# A minibinder against a GST N-terminal domain-containing protein

Target, a GST N-terminal domain-containing protein from Alphaproteobacteria: MRARLSIYYSKKSCEIREISLKNKPLQFIELSPKGTVPVLEINGSHLIDESIDIVKWFLSKNDPHQLLLPCQEDNIEELIFLIDKDFKYHLDRYKYSSQHDISKKISHRDEAVKIVECIENKISESGYIFGNKISIYEICILPFIRQFRIADPIWFDKEFQCVKLKAILHEFINTEAFKVTMKKYKEWKSETDSAQYFPEI

Starting binder, 84 residues: DDEDLTPEEELVRIQREAFAEYRANGGSPDDLDEFYGLALNFYSGRHFDPADGDDDDQDEAMREAFEDFAKLVKTDEELRAFFQ

Predicted starting complex, target first:
């Protein structure tokens, strides 16, 4: 999600290849030793295989919506660490591995809440983390906040108390950027498949 | 080294790696859900950038992997004996 949002907001386009995670094409494995998605190939020779680096690359080329304007590098890296390490740890256990132990499931939810409360406290009175509009901070966190809601929408909507984050998420899922980013593409299996592009032409 | 693993063989290897780390870190036999969490962390690290975590296909894959790890724990003699 992060990578597609950065392409959308940068007013760029690229060829998109959706692959099977169960049956990764050999061409993908040969291209990307890491073997993870997403990956960006630039001009046949430069590979970027971390989503935050893809985001930074696209926005460095064109940033008409000024998503990078509030960015201080240390602040973004701290936020990424909280989300990608601490929050992700508890989110996966809340959603998947603690399904059969309600007390452990709720314990992981409670730890996840503590982490997102830190983020909630960083949200300005203008309605976003560092201003009055969406920035790189929101594209980094919203994919995970959305997954947190999906785990238990009733609890999230009625009992989760981070009202600023909830408002940001609700506004975000109603944007054109979100709708375009969530477009599903036909699975790519080999070089003989027709080219597909994001955003859709 | 072995790039030709079937999906099932890959899951067995991932679970064995996770179990070795779980034991090395003093993991409790009473904390099976934490072991599943560790196995899922290894699985997701092989397939996803953690930062791109909002995909319905990723959610389905993680759910299927969890179910498969739960089956494998029951059929592996060492894991079954440890977690009982």
């Amino acid at each position: 999600m992060r990578a597609r949002l950065s392409i959308y907001y940068s007013k760029k386009s690229c060829e998109i290849r959706e692959i099977s995670l169960k049956n990764k094409p050999l061409q993908f494995i040969e291209l990307s030793p890491k073997g993870t998605v997403p990956v960006l190939e630039i001009n046949g020779s430069h590979l970027i295989d971390e989503s935050i680096d893809i985001v930074k690359w696209f926005l460095s080329k064109n940033d008409p919506h000024q998503l990078l304007l509030p960015c201080q590098e240390d602040n973004i890296e701290e936020l990424i660490f909280l989300i990608d390490k601490d929050f992700k740890y508890h989110l996966d256990r809340y959603k998947y591995s603690s399904q059969h132990d309600i007390s452990k499931k709720i314990s992981h939810r409670d730890e996840a809440v503590k982490i997102v409360e830190c983020i909630e406290n960083k949200i300005s009175e203008s309605g976003y983390i560092f201003g009055n509009k969406i920035s790189i901070y929101e594209i980094c966190i919203l994919p995970f906040i959305r997954q947190f809601r999906i785990a238990d929408p009733i609890w999230f909507d009625k009992e989760f108390q981070c009202v600023k984050l909830k408002a940001i998420l609700h506004e975000f899922i109603n944007t054109e950027a979100f709708k375009v980013t969530m477009k599903k593409y036909k699975e790519w299996k080999s070089e003989t498949d027709s080219a597909q592009y994001f955003p859709e032409i | 080294d072995d790039e030709d693993l079937t999906p099932e063989e890959e899951l067995v290897r991932i679970q064995r790696e996770a179990f070795a780390e779980y034991r090395a870190n003093g993991g409790s036999p009473d904390d099976l859900d934490e072991f599943y969490g560790l196995a899922l962390n290894f699985y997701s690290g092989r397939h996803f950038d953690p930062a791109d975590g909002d995909d319905d296909d990723q959610d389905e894959a993680m759910r299927e992997a969890f179910e498969d790890f739960a089956k494998l724990v029951k059929t592996d003699e060492e894991l079954r004996a440890f977690f009982q």

Binder helices 2 and 3 meet a target helix bearing Arg93, Lys95, Tyr96 and Ser97. The loop connecting them pairs with the backbone of target Val37 and reaches the target's N-terminus. Every structure and binding outcome here is computed, not measured. Each variant alters the binder that ranks best so far, called the template.

## Helix 2 and the start of the connecting loop

Binder Asn41 hydrogen-bonds to target Arg93. Does p.Asn41Asp make a better binder?

Result: Yes, it is predicted to, and the change enters the template. Asp41 forms a salt bridge with target Arg93, which probably outweighs repulsion from nearby target Asp92.

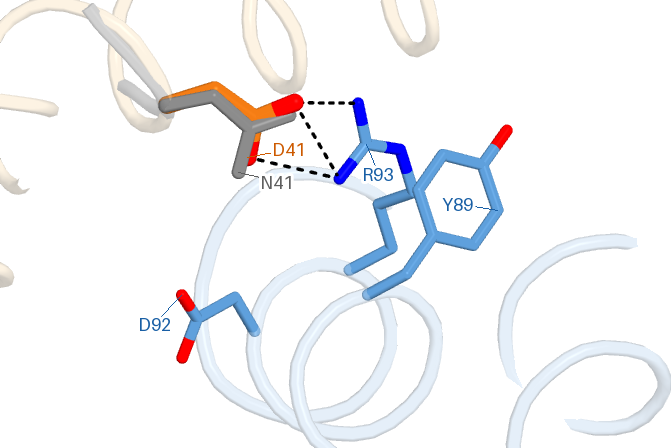
The p.Asn41Asp change, with the old side chain gray, the new one orange, and target Tyr89, Asp92 and Arg93 blue. Only one of the repeated predictions is pictured each time, with dashes for its possible hydrogen bonds; only those that persist from model to model count as bonds in the text.

Binder Gly37, in helix 2, hydrogen-bonds through its backbone to target Arg93, while loop residue Phe48 rests on target Leu21 and Val37. Would p.Gly37Phe + p.Phe48Tyr compromise the hold?

Result: Yes, the predicted hold weakens. Phe37 presses against target Arg93, Tyr96 and Ser97, and Tyr48 keeps the old partners. Binder Asp33 and Phe66 lose contact with target Ser97, suggesting crowding by Phe37, though neither change is isolated.

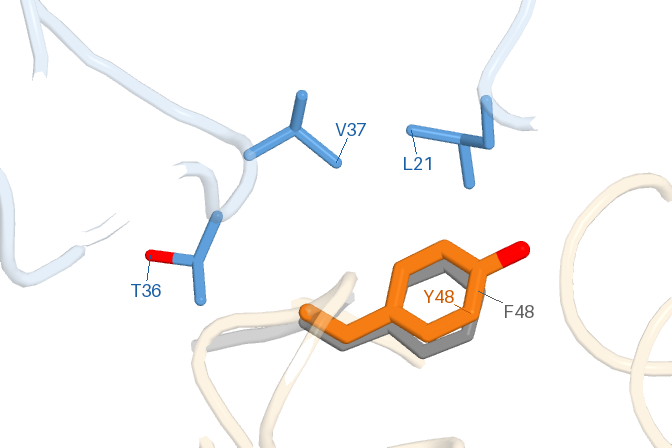
The p.Phe48Tyr change beside target Leu21, Thr36 and Val37.

## Around the helical bundle

Binder Asp57, in helix 3, pairs with target Lys184 but lies near the like-charged target Glu18. How would affinity compare with p.Asp57Asn?

Result: Computed affinity is comparable, and the template stays. Asn57 only grazes both residues, so the lost attraction and relieved repulsion may cancel.

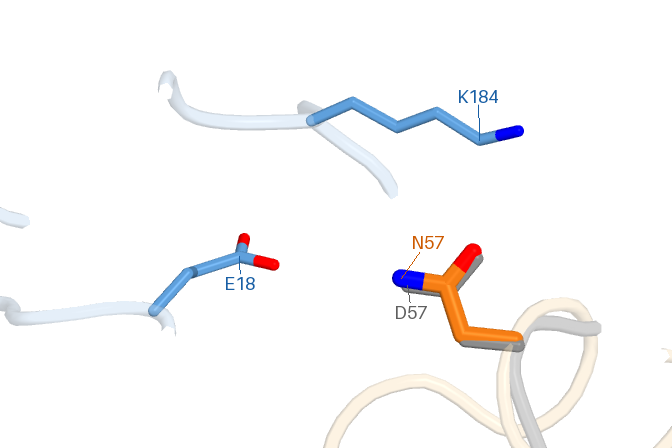
The p.Asp57Asn change with target Glu18 and Lys184.

Binder Met62, in helix 3, lies against target Tyr96. What is the likely effect of p.Met62Arg?

Result: No real difference is predicted, so Met62 stays. Arginine's long side chain still covers target Tyr96, apparently tolerating the positive charge of nearby target Lys88.

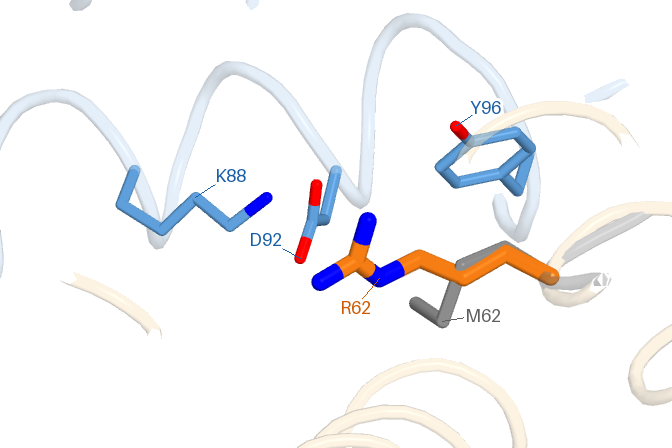
The p.Met62Arg change near target Lys88, Asp92 and Tyr96.

Binder Pro7, in helix 1, touches target Lys22. Does p.Pro7Ile improve the binder?

Result: No, predicted binding is about the same, and Pro7 stays. Isoleucine makes the same contact, suggesting that either nonpolar side chain serves.

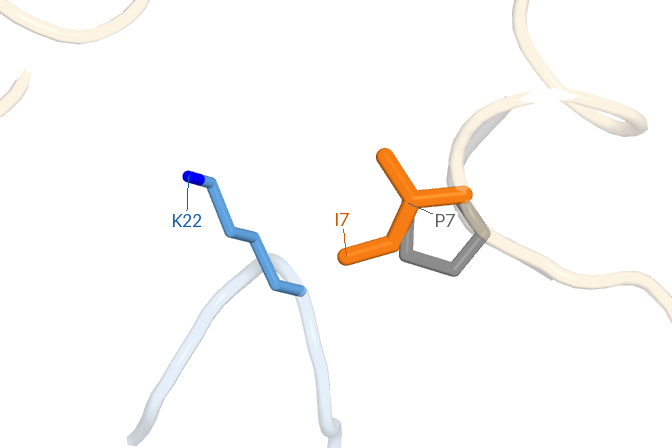
The p.Pro7Ile change beside target Lys22.

Binder Asp68, in helix 3, has no lasting target contact. Would p.Asp68Phe loosen the hold?

Result: Unlikely; the modelled hold is similar, and the template stands. Phe68 finds no steady partner either, which probably explains the indifference.

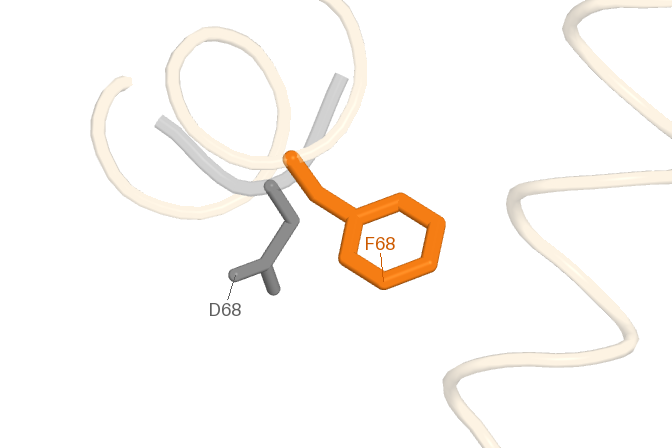
The p.Asp68Phe change, with no target residue close enough to draw.

Binder Glu34 and Asp41, in helix 2, both form salt bridges with target Arg93. How would a version carrying p.Glu34Gln + p.Asp41Tyr compare?

Result: Its predicted affinity is lower than the template's. Gln34 hydrogen-bonds to target Tyr89, and Tyr41 merely brushes target Lys85. Losing both bridges is the likely cause, though each change's share is unknown.

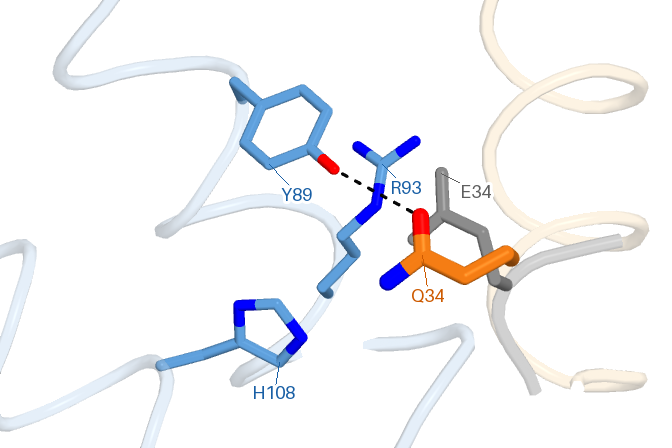
The p.Glu34Gln change with target Tyr89, Arg93 and His108.

Binder Asp59, in helix 3, forms a salt bridge with target Lys95, and both leans on and hydrogen-bonds to target Tyr96. What is p.Asp59Gly likely to do?

Result: Computed binding hardly shifts, and Asp59 stays. Gly59 scarcely reaches target Tyr96; the contacts do not explain why so much can go at so little cost.

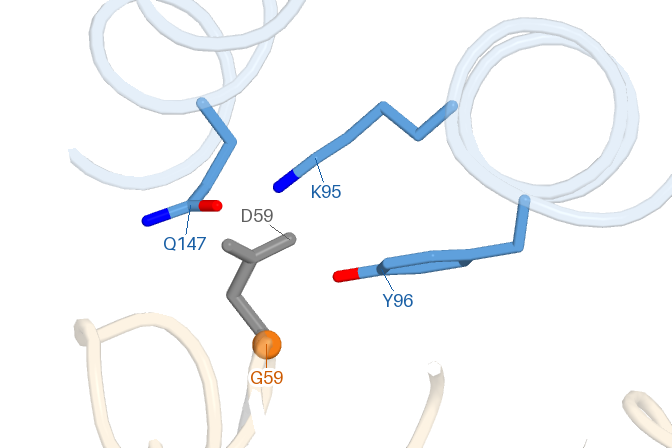
The p.Asp59Gly change near target Lys95, Tyr96 and Gln147.

## The face around target Arg93 and Tyr96

Binder Asp54, in the connecting loop, rests against target Gln147. Does p.Asp54Tyr make a better binder?

Result: Yes, by prediction, and this becomes the template. Tyr54 nestles among target Lys88, Leu91, Tyr96, Phe144 and Gln147 and hydrogen-bonds to target Asp92. A ring with a polar tip seems to suit this partly hydrophobic pocket.

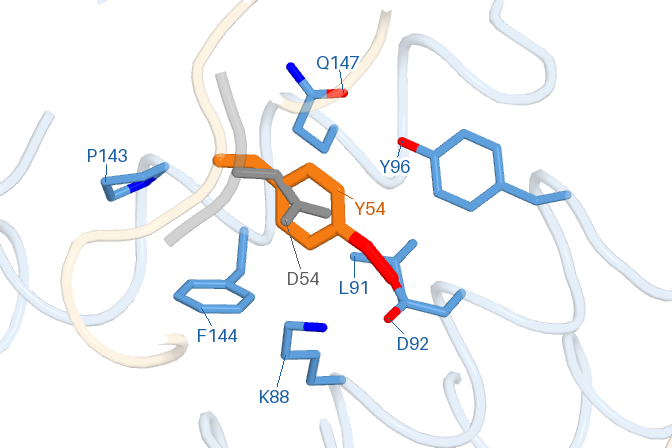
The p.Asp54Tyr change among target Lys88, Leu91, Asp92, Tyr96, Phe144 and Gln147.

Binder Asp31, in the loop before helix 2, pairs with target Lys104, while Asp59 engages target Lys95 and Tyr96. Would p.Asp31Trp + p.Asp59Phe compromise the hold?

Result: Yes, the predicted loss is large, and the binder cannot be placed reliably. Trading two salt bridges for bulky rings is a plausible cause, but neither change can be singled out.

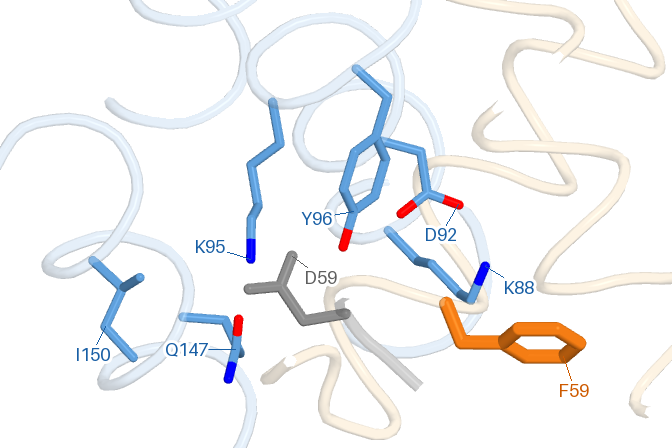
The p.Asp59Phe change, laid onto the template's pose, near target Lys95 and Tyr96.

With Tyr54 now in the template, binder Asp59 still holds target Lys95 and Tyr96. How would affinity compare with p.Asp59Gly here?

Result: Computed affinity is lower, so Asp59 stays. Gly59 offers only a backbone hydrogen bond to target Tyr96. The same change is neutral without Tyr54, so Asp59 may help position the target ring that Tyr54 also touches.

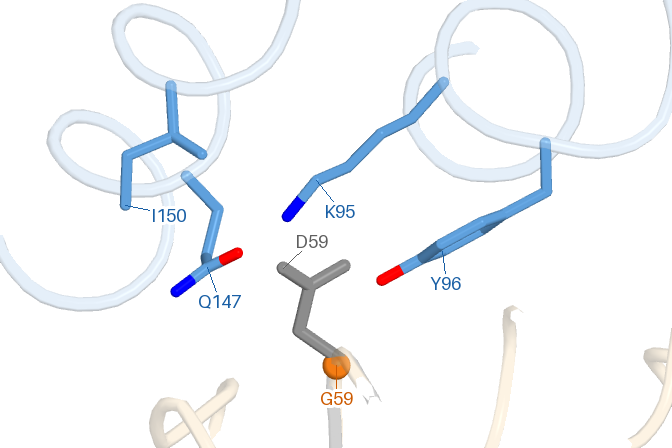
The p.Asp59Gly change with target Lys95, Tyr96, Gln147 and Ile150.

Binder Asp41 pairs with target Arg93, close to target Asp92. What is the likely effect of the reversal p.Asp41Asn?

Result: A loss in binding is predicted, and Asp41 stays. The salt bridge gives way to a hydrogen bond, again suggesting that the charge matters.

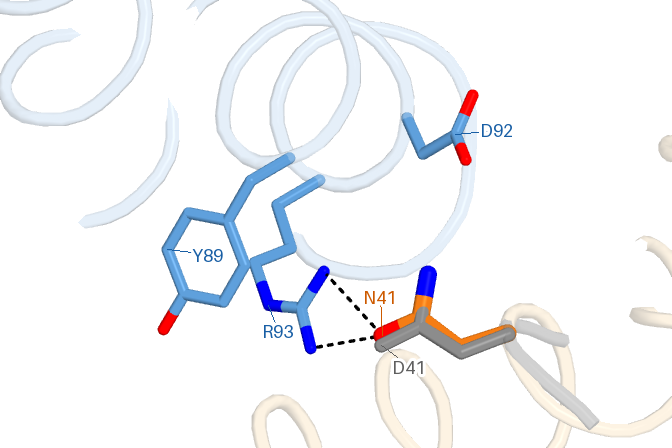
The p.Asp41Asn change beside target Tyr89, Asp92 and Arg93.

Binder Gly37 meets target Arg93 through its backbone. Does p.Gly37Glu improve the binder?

Result: No, it is predicted to be far worse, with no dependable bound arrangement. Even a charge complementary to arginine seems not to fit where the helices approach so closely, consistent with the Phe37 variant.

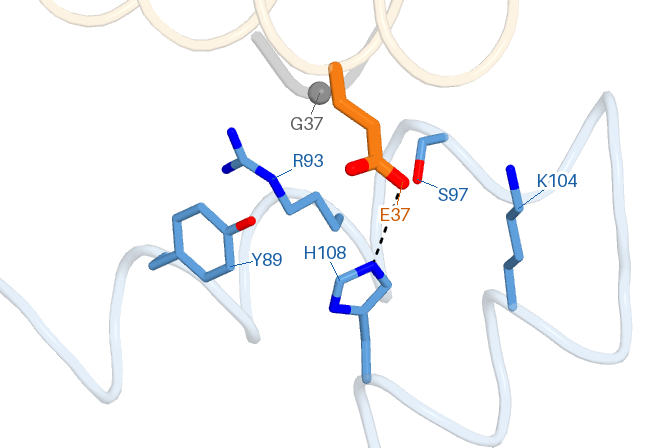
The p.Gly37Glu change near target Tyr89, Arg93, Ser97 and Lys104.

Binder Leu40, in helix 2, sits on target Tyr96, and Asp56, in helix 3, pairs with target Arg146. Would p.Leu40Ile + p.Asp56Val weaken the hold?

Result: Yes, the modelled hold weakens greatly. Ile40 only skims target Asp92 and Ser97, and Val56 has no steady partner. Lost packing, the lost salt bridge or the poorer helix propensity of β-branched residues could each contribute.

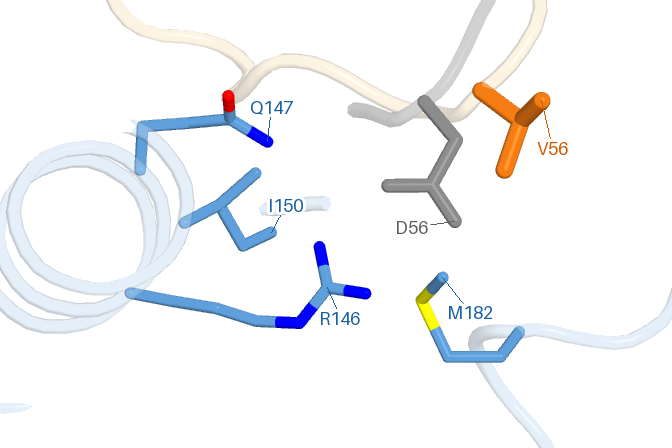
The p.Asp56Val change with target Arg146, Gln147, Ile150 and Met182.

## The connecting loop and the edges of the site

Binder Asp31 pairs with target Lys104, and Gly45, late in helix 2, lightly touches target Thr36. How would a version with p.Asp31Ala + p.Gly45Ile compare?

Result: Expected affinity is far below the template's, and no reliable complex emerges. Alanine cannot form the salt bridge and isoleucine may lack room, but their effects cannot be separated.

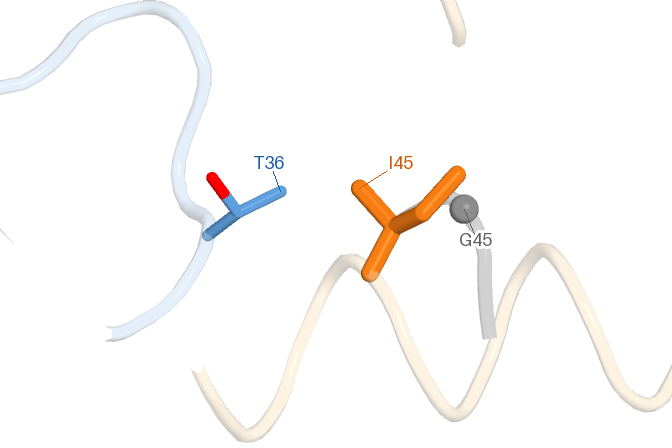
The p.Gly45Ile change, laid onto the template's pose, beside target Thr36.

The backbone of binder Ala51, in the loop, hydrogen-bonds to target Arg2 and Ser51. What is p.Ala51Gly likely to do?

Result: A gain in binding is predicted, and Gly51 joins the template. The same bonds persist, so contacts do not explain it; glycine may adopt the loop's shape with less strain.

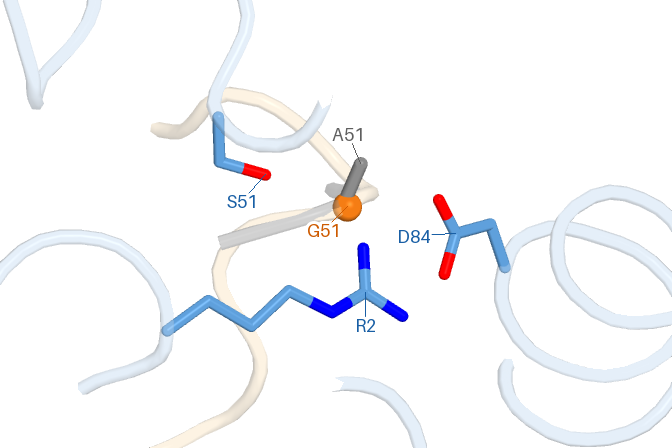
The p.Ala51Gly change near target Arg2, Ser51 and Asp84.

Neither binder Asp1, at the N-terminus, nor Ala70, in helix 3, steadily contacts the target. Does p.Asp1Ser + p.Ala70Met make a better binder?

Result: Yes, predicted binding improves, and both changes carry forward. Ser1 remains unengaged and Met70 just reaches target His100, too little to explain the gain or credit either change.

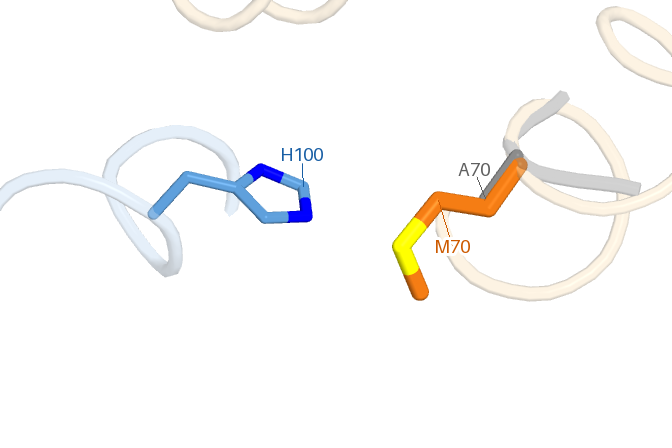
The p.Ala70Met change beside target His100.

Binder His47, ending helix 2, rests on target Leu21, hydrogen-bonds to target Lys24 and pairs backbones with target Val37. Would p.His47Thr compromise the hold?

Result: Yes, the computed hold weakens, so His47 stays. Thr47 keeps the other contacts but loses the bond to target Lys24, probably because it is too short.

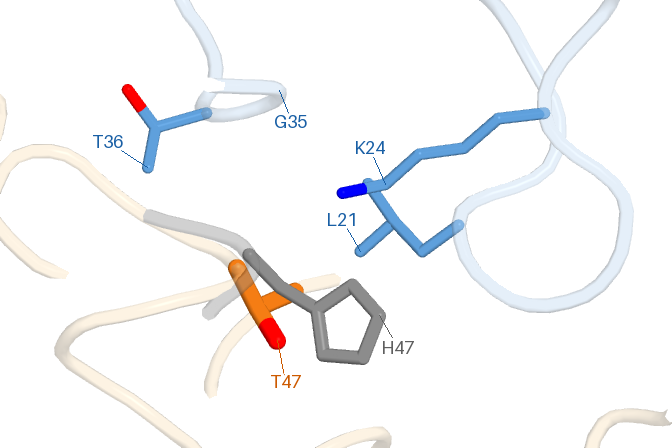
The p.His47Thr change with target Leu21, Lys24, Gly35 and Thr36.

## The whole interface

The best design carries p.Asp1Ser + p.Asn41Asp + p.Ala51Gly + p.Asp54Tyr + p.Ala70Met. It is predicted to bind far better than the start, with a confidently modelled interface.

Its sequence: SDEDLTPEEELVRIQREAFAEYRANGGSPDDLDEFYGLALDFYSGRHFDPGDGYDDDQDEAMREAFEDFMKLVKTDEELRAFFQ

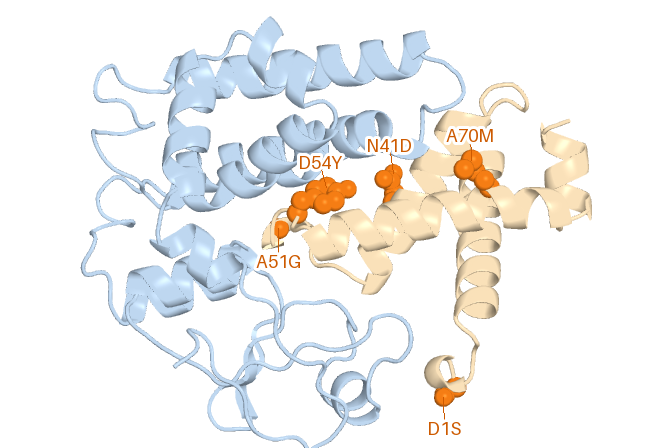
The final complex, with the target pale blue, the binder pale orange and side chains that differ from the start as orange spheres.

What does this target want from a binder? The predictions favor acids facing its basic residues, most clearly Asp41 at target Arg93 and, once Tyr54 is present, Asp59 at target Lys95. Binder Asp31, Glu34 and Asp56 fit that pattern, though the evidence comes only from paired changes.

They also favor tyrosine at binder position 54, in the pocket by target Leu91 and Phe144, with binder Leu40 and Phe66 remaining against target Tyr96. In and beside the loop, they prefer glycine at 51 and a histidine at 47 that reaches target Lys24. Binder positions 7, 57, 62 and 68 tolerate the substitutions tried.

The predictions argue against a large side chain at binder Gly37 and, less certainly, against bulk at Gly45, β-branching at 40 and 56, or stripping away the acids that face target Arg93, Lys104 and Arg146.